# Reading a minibinder interface on ribonuclease VapC

The binder covers a patch of ribonuclease VapC where strands, loops and helices meet, and where hydrophobic side chains lie among acidic ones. It is a 78-residue helical minibinder, and its second helix runs along this patch. All structures and binding effects here come from computation, with nothing measured.

Target sequence: MTVWYLDSSAIVKFAVVEEETAALQAWRDDLGPEDLLMTSALAVTEVLRAVRRVGGDLDVALAHLDSLEQLVVDRDLLLAAGRLDPAGLRTLDAIHLAAATAAGDDLAGVVTYDDRMGDAASVLGLGPLTPGRSPG

Starting binder sequence: MSEEELKKKIEEMKKKIKEAFEEAVKLAREKYKDEKELKKAIRKLRAKQYQLEWKADYSGVESALEELKKIFEEALEE

Predicted structure:
Amino acid sequence: MTVWYLDSSAIVKFAVVEEETAALQAWRDDLGPEDLLMTSALAVTEVLRAVRRVGGDLDVALAHLDSLEQLVVDRDLLLAAGRLDPAGLRTLDAIHLAAATAAGDDLAGVVTYDDRMGDAASVLGLGPLTPGRSPG
Amino acid sequence: MSEEELKKKIEEMKKKIKEAFEEAVKLAREKYKDEKELKKAIRKLRAKQYQLEWKADYSGVESALEELKKIFEEALEE
Repeated sequence: MTVWYLDSSAIVKFAVVEEETAALQAWRDDLGPEDLLMTSALAVTEVLRAVRRVGGDLDVALAHLDSLEQLVVDRDLLLAAGRLDPAGLRTLDAIHLAAATAAGDDLAGVVTYDDRMGDAASVLGLGPLTPGRSPG
Repeated sequence: MSEEELKKKIEEMKKKIKEAFEEAVKLAREKYKDEKELKKAIRKLRAKQYQLEWKADYSGVESALEELKKIFEEALEE
């Protein structure tokens, strides 16, 4: 089983067509039956608010969110996020990264287009993967 | 309880979690004839399994067992 964790920035690009959307869709279409796409329930609010801000279609955004398996943000996950290094992680980034680690050794990477999230994922050895952007 | 005894209990719980979800996957294969619906059901089960196994490691055996019972009680009501 190969697990990919998508944060809100990646999910927004499915709902609001941008330069990277075609590459991101191609990446998803190449995945096989042993690939699992996950996010956290935190992404629901983040994605809907981001899509709303640019006047996007909220029903389309919700459909994309529903196509991903959403991890529950319970107290155990929040405690793990609060303890996650480095101490300077933004709260929402820490929650996403903690959720991503639930996949353990099966985690292939974090898919994100947010530079802060990407830097945090890189420090932790979890990517980032950014289909449609030049390798850094 | 010794650190070694606790680690053994956590591994036993993770094995039980894995076995329970394997049975759930078997039931999903019997229930869903449409390949897209089957794949969706299996992916949902695997995501729940990942988080529950993680919870057993992080929060201990009793917390994970309580959540496992809740998950399967809800599934059986459907």

Each variant is made from the best design so far, called the incumbent, and compared with it. Swaps are always in the binder, and residues of VapC are marked as the target's.

## Variant 1: Y50F and Q51A

Problem: Could Y50F and Q51A, neighbours on helix 2, weaken the interaction with the target?

Solution: Yes, they likely weaken it greatly, and the starting design stays. Y50 lies against target M1, V3, L36 and A103 and hydrogen-bonds to target D106. Q51 rests on target L71 and V72 and bonds to the V72 backbone. The swaps remove both hydrogen-bonding groups, and no reliable bound arrangement emerges. Either loss could be responsible.

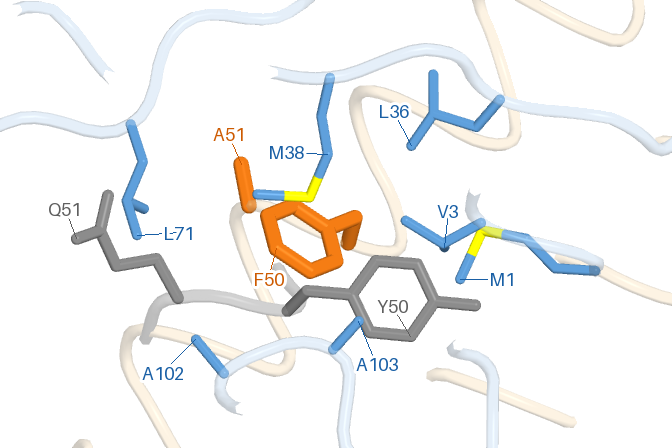
Y50F and Q51A near target V3, M38, L71 and A103, with old side chains gray, new ones orange and target residues blue. The close-ups each come from a single predicted structure, whose polar contacts are dashed; the text follows the consensus of the predictions, so the two can differ.

## Variant 2: K9A and W54L

Problem: If I introduce K9A in helix 1 and W54L in helix 2, does binding go down?

Solution: No, predicted binding goes up, and this becomes the incumbent. Position 9 makes no lasting target contact in either form. W54 spreads over target D76, L77, A80 and A102, while leucine keeps only L77 and A102. Elsewhere, binder R29 and R43 gain salt bridges to target E34 and E69, Y50 shifts from target M1 and L36 toward M38, and K55 loses its bridge to target D74. A compact hydrophobic side chain may let the helix settle better, but the two swaps are not tested separately.

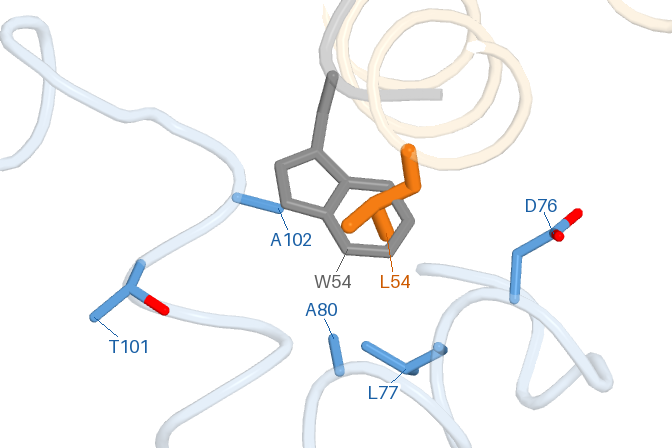
W54L with target D76, L77, A80 and A102.

## Variant 3: R29K

Problem: Tell me if R29K, in helix 1, compromises binding.

Solution: No, predicted binding is about the same, and the incumbent stays. The shorter lysine keeps the positive charge but drops arginine's salt bridge to target E34, while binder K39 picks up contact with target P33. This outlying bridge appears to contribute little.

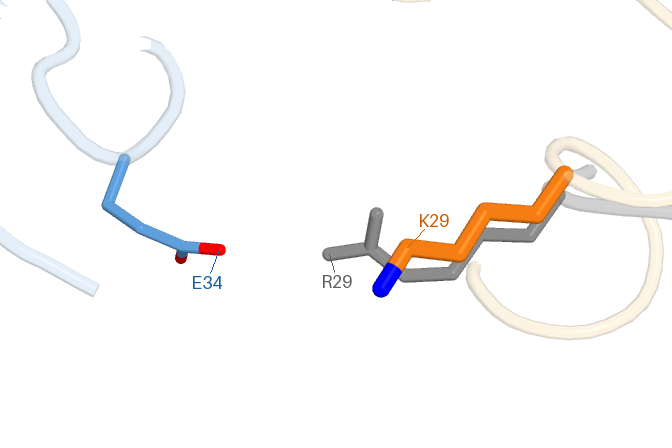
R29K beside target E34.

## Variant 4: Y50L

Problem: If we make Y50L, midway along helix 2, do we lose affinity?

Solution: Yes, predicted affinity falls sharply, so the swap is dropped. Y50 fits against target V3, M38, A102 and A103, with its hydroxyl bonded to target D106. Leucine is hydrophobic too, but lacks the flat ring and polar tip, and the variant cannot be placed with confidence. Hydrophobicity alone seems insufficient here.

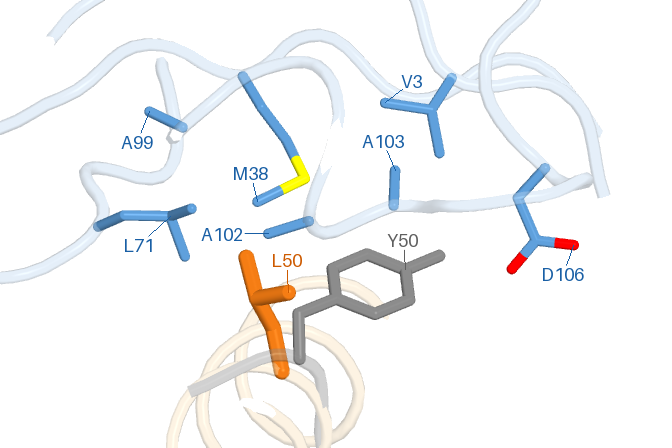
Y50L laid onto the earlier design's pose, near target V3, M38, A102, A103 and D106.

## Variant 5: K55E

Problem: Could K55E, in the later part of helix 2, weaken the interaction with the target?

Solution: Yes, it likely weakens it severely, and the incumbent stays. K55 forms a salt bridge with target D76. Glutamate reverses the charge, and no dependable binding position is found. Repulsion between the two acids is a plausible cause.

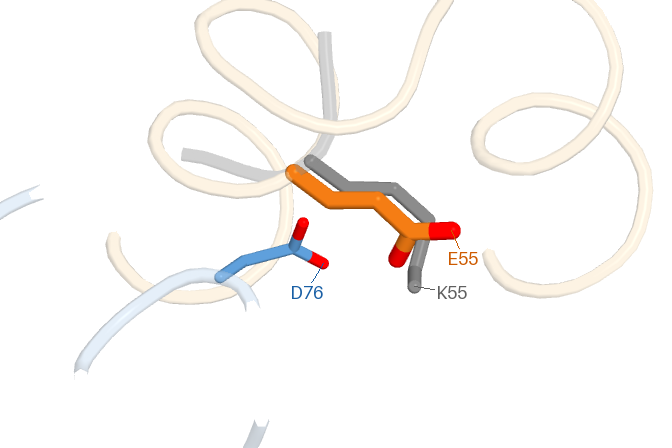
K55E beside target D76.

## Variant 6: R43Y and Y58M

Problem: If I introduce R43Y and Y58M, far apart on helix 2, does binding go down?

Solution: Yes, predicted binding drops steeply, and neither swap is kept. R43 touches target L36 and pairs with target E69, while Y58 covers target D76, L79, A80 and R83. The variant trades a charge for a ring at one site and a ring for a flexible chain at the other. Its placement is uncertain, and the blame cannot be divided.

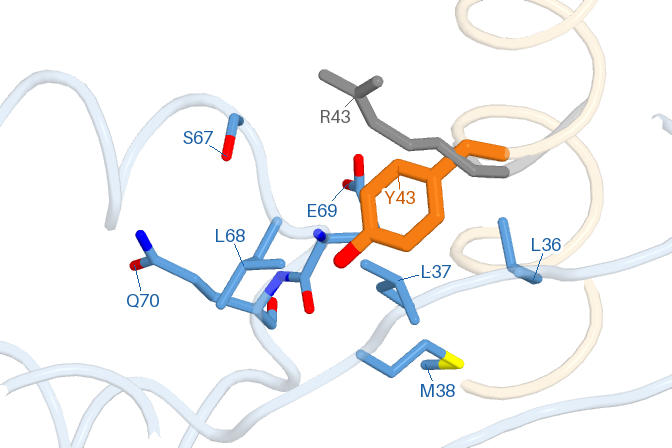
R43Y laid onto the earlier design's pose, near target L36, M38 and E69.

## Variant 7: R43F

Problem: Tell me if R43F, on helix 2, compromises binding.

Solution: No, modelled binding is essentially intact, though with no gain the incumbent stays. Phenylalanine gives up the salt bridge to target E69 but lies against target D35, L36 and E69. Packing can apparently stand in for charge here. That casts some suspicion on Y58M in variant 6, although tyrosine at 43 need not behave like phenylalanine.

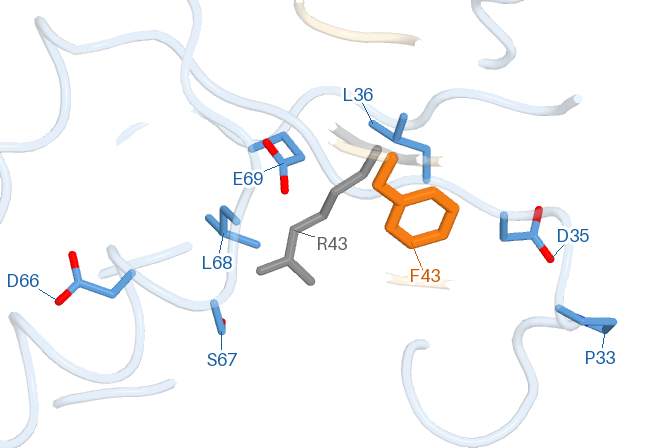
R43F with target D35, L36 and E69.

## Variant 8: L54F

Problem: If we make L54F, on helix 2, do we lose affinity?

Solution: Yes, the computed loss is large, and leucine stays. L54 nestles against target L77 and A102, whereas the phenylalanine variant finds no convincing fit. A rigid ring may suit the spot poorly. Size alone cannot be the reason, because the starting design accommodates the larger tryptophan, and the contacts leave the difference unexplained.

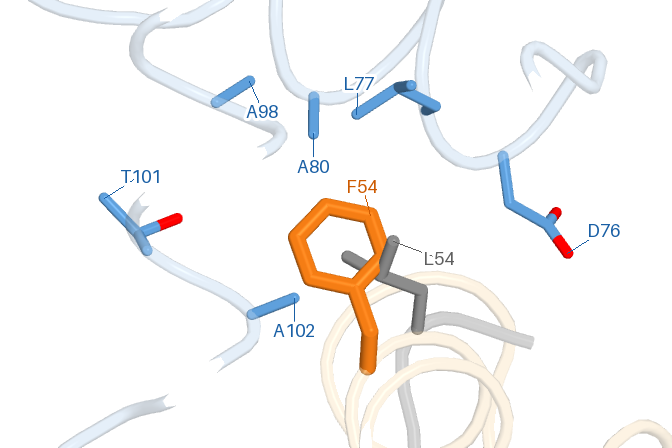
L54F near target L77, A80 and A102.

## Variant 9: R46K

Problem: Could R46K, on helix 2, weaken the interaction with the target?

Solution: Unlikely; it is predicted to strengthen it, and this becomes the incumbent. Both side chains touch target M1 and L36, but lysine adds a salt bridge to target D106. Binder I42 also gains contact with target M1, while R43 leaves target L36. Since the charge is unchanged, the benefit probably comes from where lysine places it.

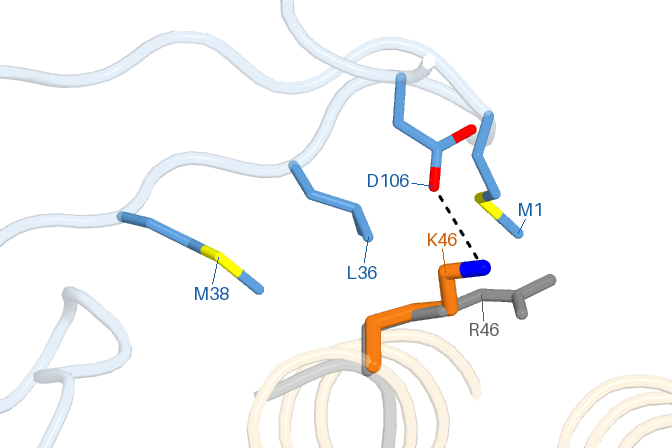
R46K with target M1, L36 and D106.

## Variant 10: Q49E

Problem: If I introduce Q49E, on helix 2, does binding go down?

Solution: No, predicted binding holds roughly steady, and the incumbent stays. Q49 has no persistent partner on the target. Glutamate brings a negative charge near target D106, but at little apparent cost, perhaps because it sits outside the closely packed interface.

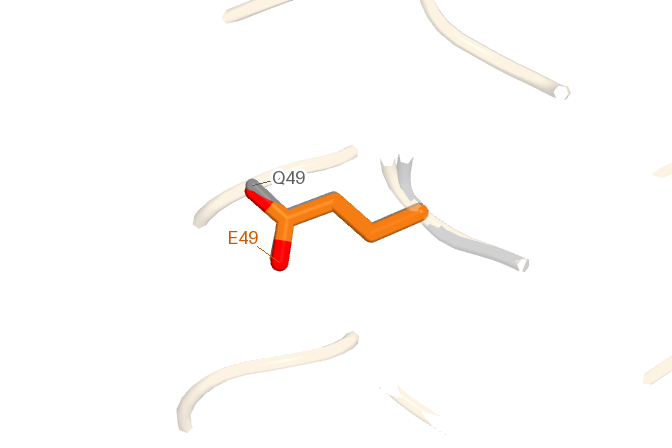
Q49E, with no target residue close enough to be drawn.

## Variant 11: Y58W and S59E

Problem: Tell me if Y58W and S59E, neighbours late in helix 2, compromise binding.

Solution: Yes, predicted binding is badly compromised, and both are dropped. Tryptophan covers the same target residues as Y58: D76, L79, A80 and R83. At 59, serine's hydrogen bond to target D76 gives way to an acid pressed against an acid. Binder K55 also loses its bridge to D76, though Q51 gains a hydrogen bond to target D74. Repulsion is the likelier culprit, echoing K55E, but the larger ring may share the blame.

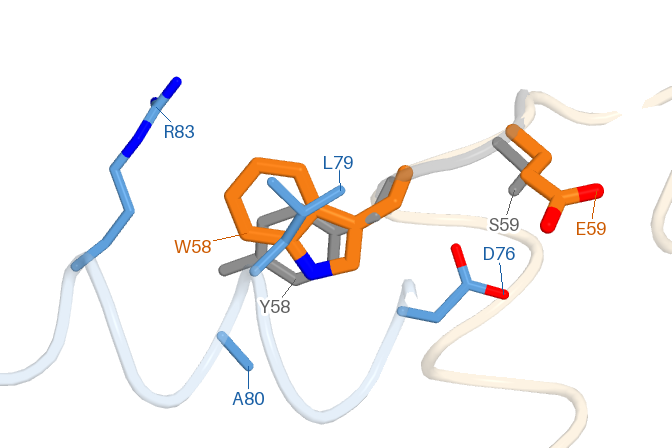
Y58W and S59E with target D76, L79, A80 and R83.

## Variant 12: Y50L

Problem: If we make Y50L again, now with K46 in place, do we lose affinity?

Solution: Yes, predicted affinity again falls sharply, and tyrosine stays. This time the contacts can be read: leucine keeps target M38 and A103 but loses V3, A102 and the hydrogen bond to D106. Binder K39 also loses its bonds to the backbone of target G32 and D35, while R43 regains target L36. An imperfect fit at 50 seems to be felt along the helix.

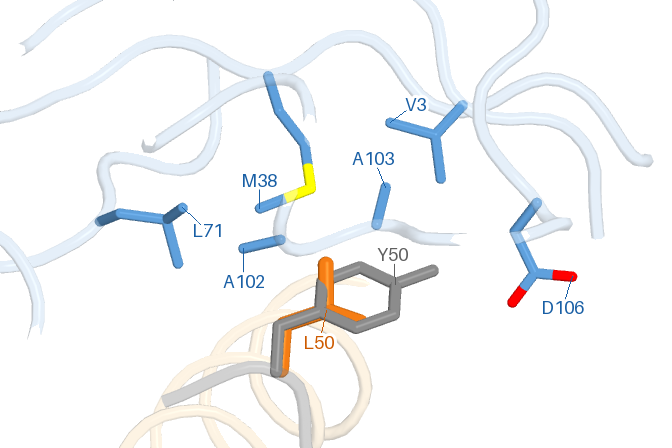
Y50L with target V3, M38, A102, A103 and D106.

## Variant 13: Q51Y

Problem: Could Q51Y, midway along helix 2, weaken the interaction with the target?

Solution: Yes, it likely weakens it greatly, and the incumbent stays. Glutamine lies on target L71 and V72 and offers its amide to the V72 backbone. With tyrosine, no trustworthy complex emerges. A bulky ring probably cannot reproduce a hydrogen bond that needs such close positioning.

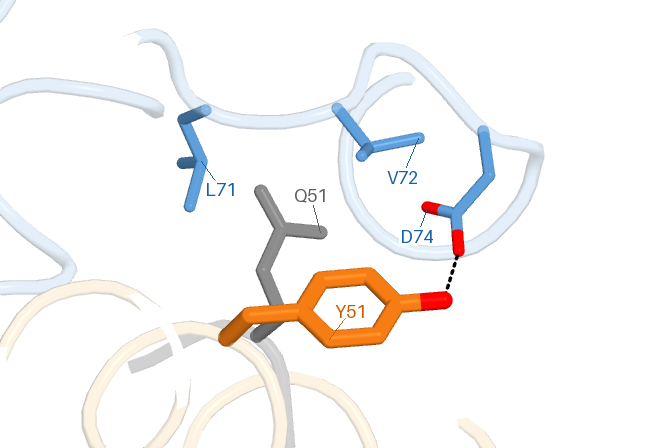
Q51Y near target L71, V72 and D74.

## Variant 14: Y50R

Problem: If I introduce Y50R, on helix 2, does binding go down?

Solution: Yes, predicted binding drops heavily, so the swap is discarded. Arginine could in principle pair with target D106, but it would bring a charge into the hydrophobic patch of target V3, M38, A102 and A103. The variant has no reliable placement, suggesting that a partner for D106 cannot replace tyrosine's overall fit.

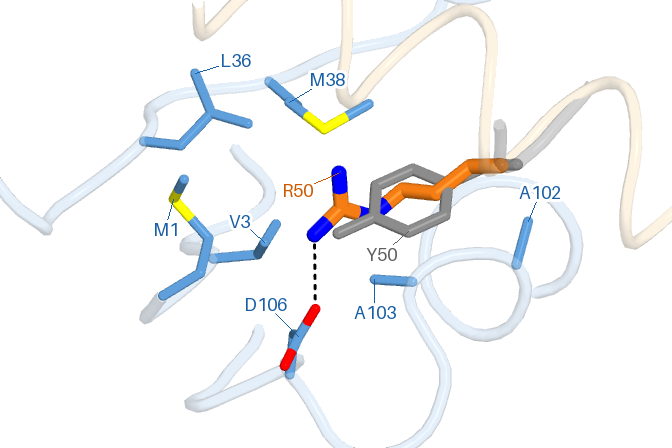
Y50R near target V3, M38, A103 and D106.

## Variant 15: I42W and S59Y

Problem: Tell me if I42W and S59Y, far apart on helix 2, compromise binding.

Solution: Yes, computed binding suffers greatly, and neither is kept. I42 touches target M1 and L36, and S59 hydrogen-bonds to target D76. Both become large aromatics, and the bound position turns uncertain. Crowding at either site, or loss of the serine's bond, could explain it.

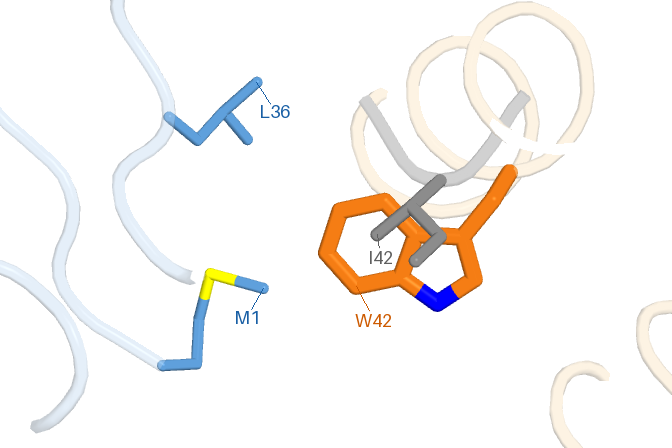
I42W near target M1 and L36.

## Variant 16: K39N and L54E

Problem: If we make K39N and L54E, both on helix 2, do we lose affinity?

Solution: Yes, predicted affinity falls, and the incumbent stays. K39 bonds to the backbone of target G32 and D35, whereas asparagine only grazes target P33. Binder R43 takes over those bonds, but R29 and I42 lose their hold on target E34 and M1. Glutamate at 54 keeps target L77 and loses A102. Both the shorter reach at 39 and a charge in a hydrophobic spot may contribute.

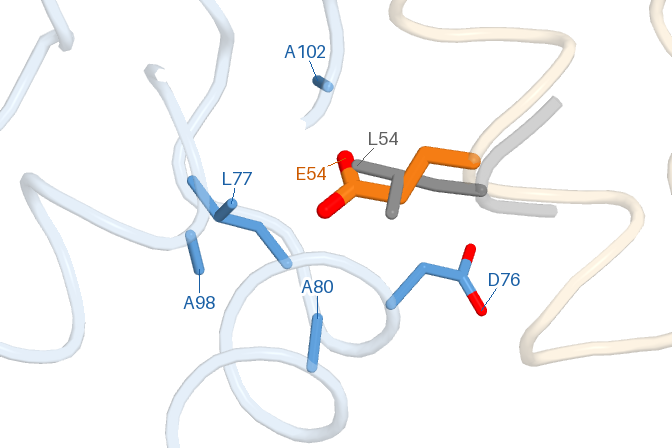
L54E with target D76, L77 and A102.

## Variant 17: R43M

Problem: Could R43M, on helix 2, weaken the interaction with the target?

Solution: Unlikely; the prediction is that it strengthens it, and this becomes the incumbent. Arginine bonds to the backbone of target S67 and pairs with target E69. Methionine gives up both bonds, stays against E69 and reaches the target strand at L36, L37 and M38. Binder K39 gains target P33, while K46 leaves target L36. A flexible nonpolar chain seems to follow this strand better than arginine or the rigid phenylalanine of variant 7.

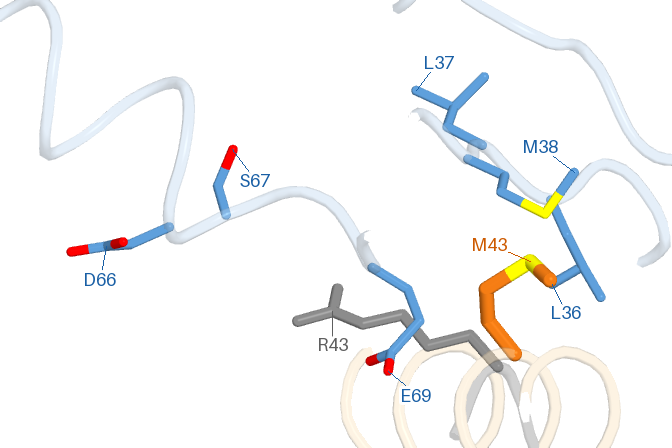
R43M with target L36, L37, M38 and E69.

## Variant 18: A41V and K55R

Problem: If I introduce A41V and K55R, both on helix 2, does binding go down?

Solution: No, modelled binding holds about level, and the incumbent stays. Position 41 has no regular target contact before or after. Arginine at 55 touches target D76 without lysine's salt bridge. Read alongside K55E, this suggests that avoiding a negative charge matters more than the exact bridge.

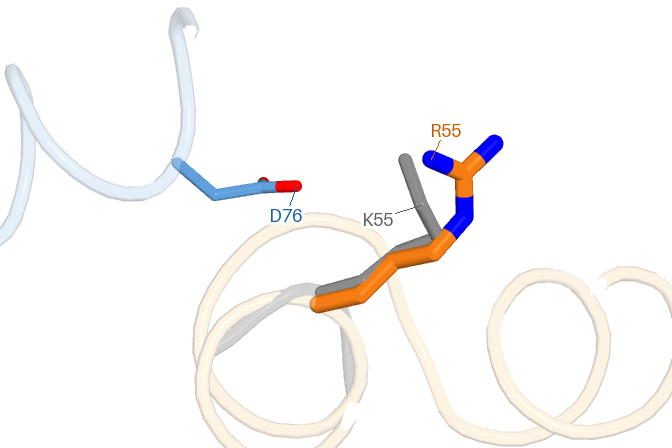
K55R beside target D76.

## Variant 19: Y50A

Problem: Tell me if Y50A, on helix 2, compromises binding.

Solution: Yes, predicted binding is compromised, and tyrosine stays. Alanine retains target A102 but loses M38, A103 and D106. Binder K46 moves against target V3 and L36, perhaps partly filling the gap, while K39 and M43 shed some packing. The setback is milder than with leucine or arginine, but the incumbent also differs, so alanine is not necessarily the better substitute.

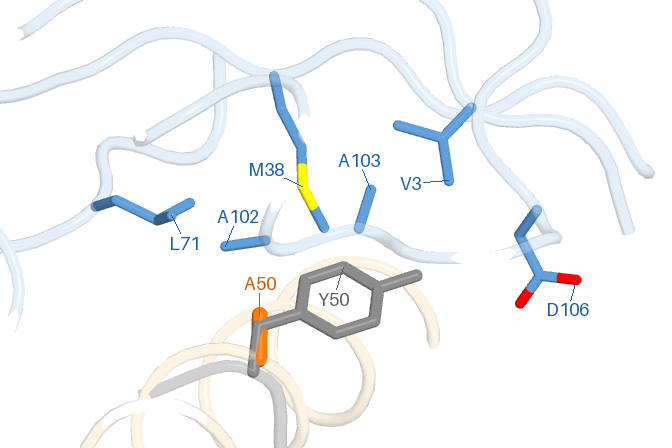
Y50A with target M38, A102, A103 and D106.

## What this target wants

The best design overall is variant 17, which carries K9A, R43M, R46K and W54L and is predicted to bind far better than the start, with a confidently modelled interface.

Final binder sequence: MSEEELKKAIEEMKKKIKEAFEEAVKLAREKYKDEKELKKAIMKLKAKQYQLELKADYSGVESALEELKKIFEEALEE

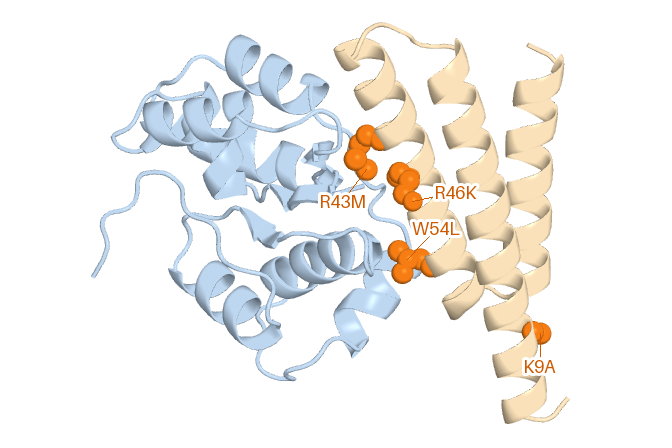
The whole final complex, with the target pale blue, the binder pale orange and side chains that differ from the start as orange spheres.

The predictions favor an interface carried by one face of binder helix 2. At its centre they want tyrosine at 50, its ring against target M38, A102 and A103 and its hydroxyl on D106, and glutamine at 51 to meet the backbone of target V72. Leucine at 54 suits target L77 and A102, and flexible, nonpolar methionine at 43 suits the target strand from L36 to M38.

Around this core, they favor lysine at 46 for target D106, and a positive side chain at 55 with a small hydrogen-bond donor at 59 for target D76. K39, I42 and Y58 are worth keeping, although they, like S59, are changed only in paired swaps. Binder positions 29, 41 and 49 look more forgiving.

The predictions argue against replacing Y50, putting tyrosine at 51 or phenylalanine at 54, and pointing acids at target D76. On this surface, they reward a well-fitting side chain more consistently than added bulk or any one salt bridge.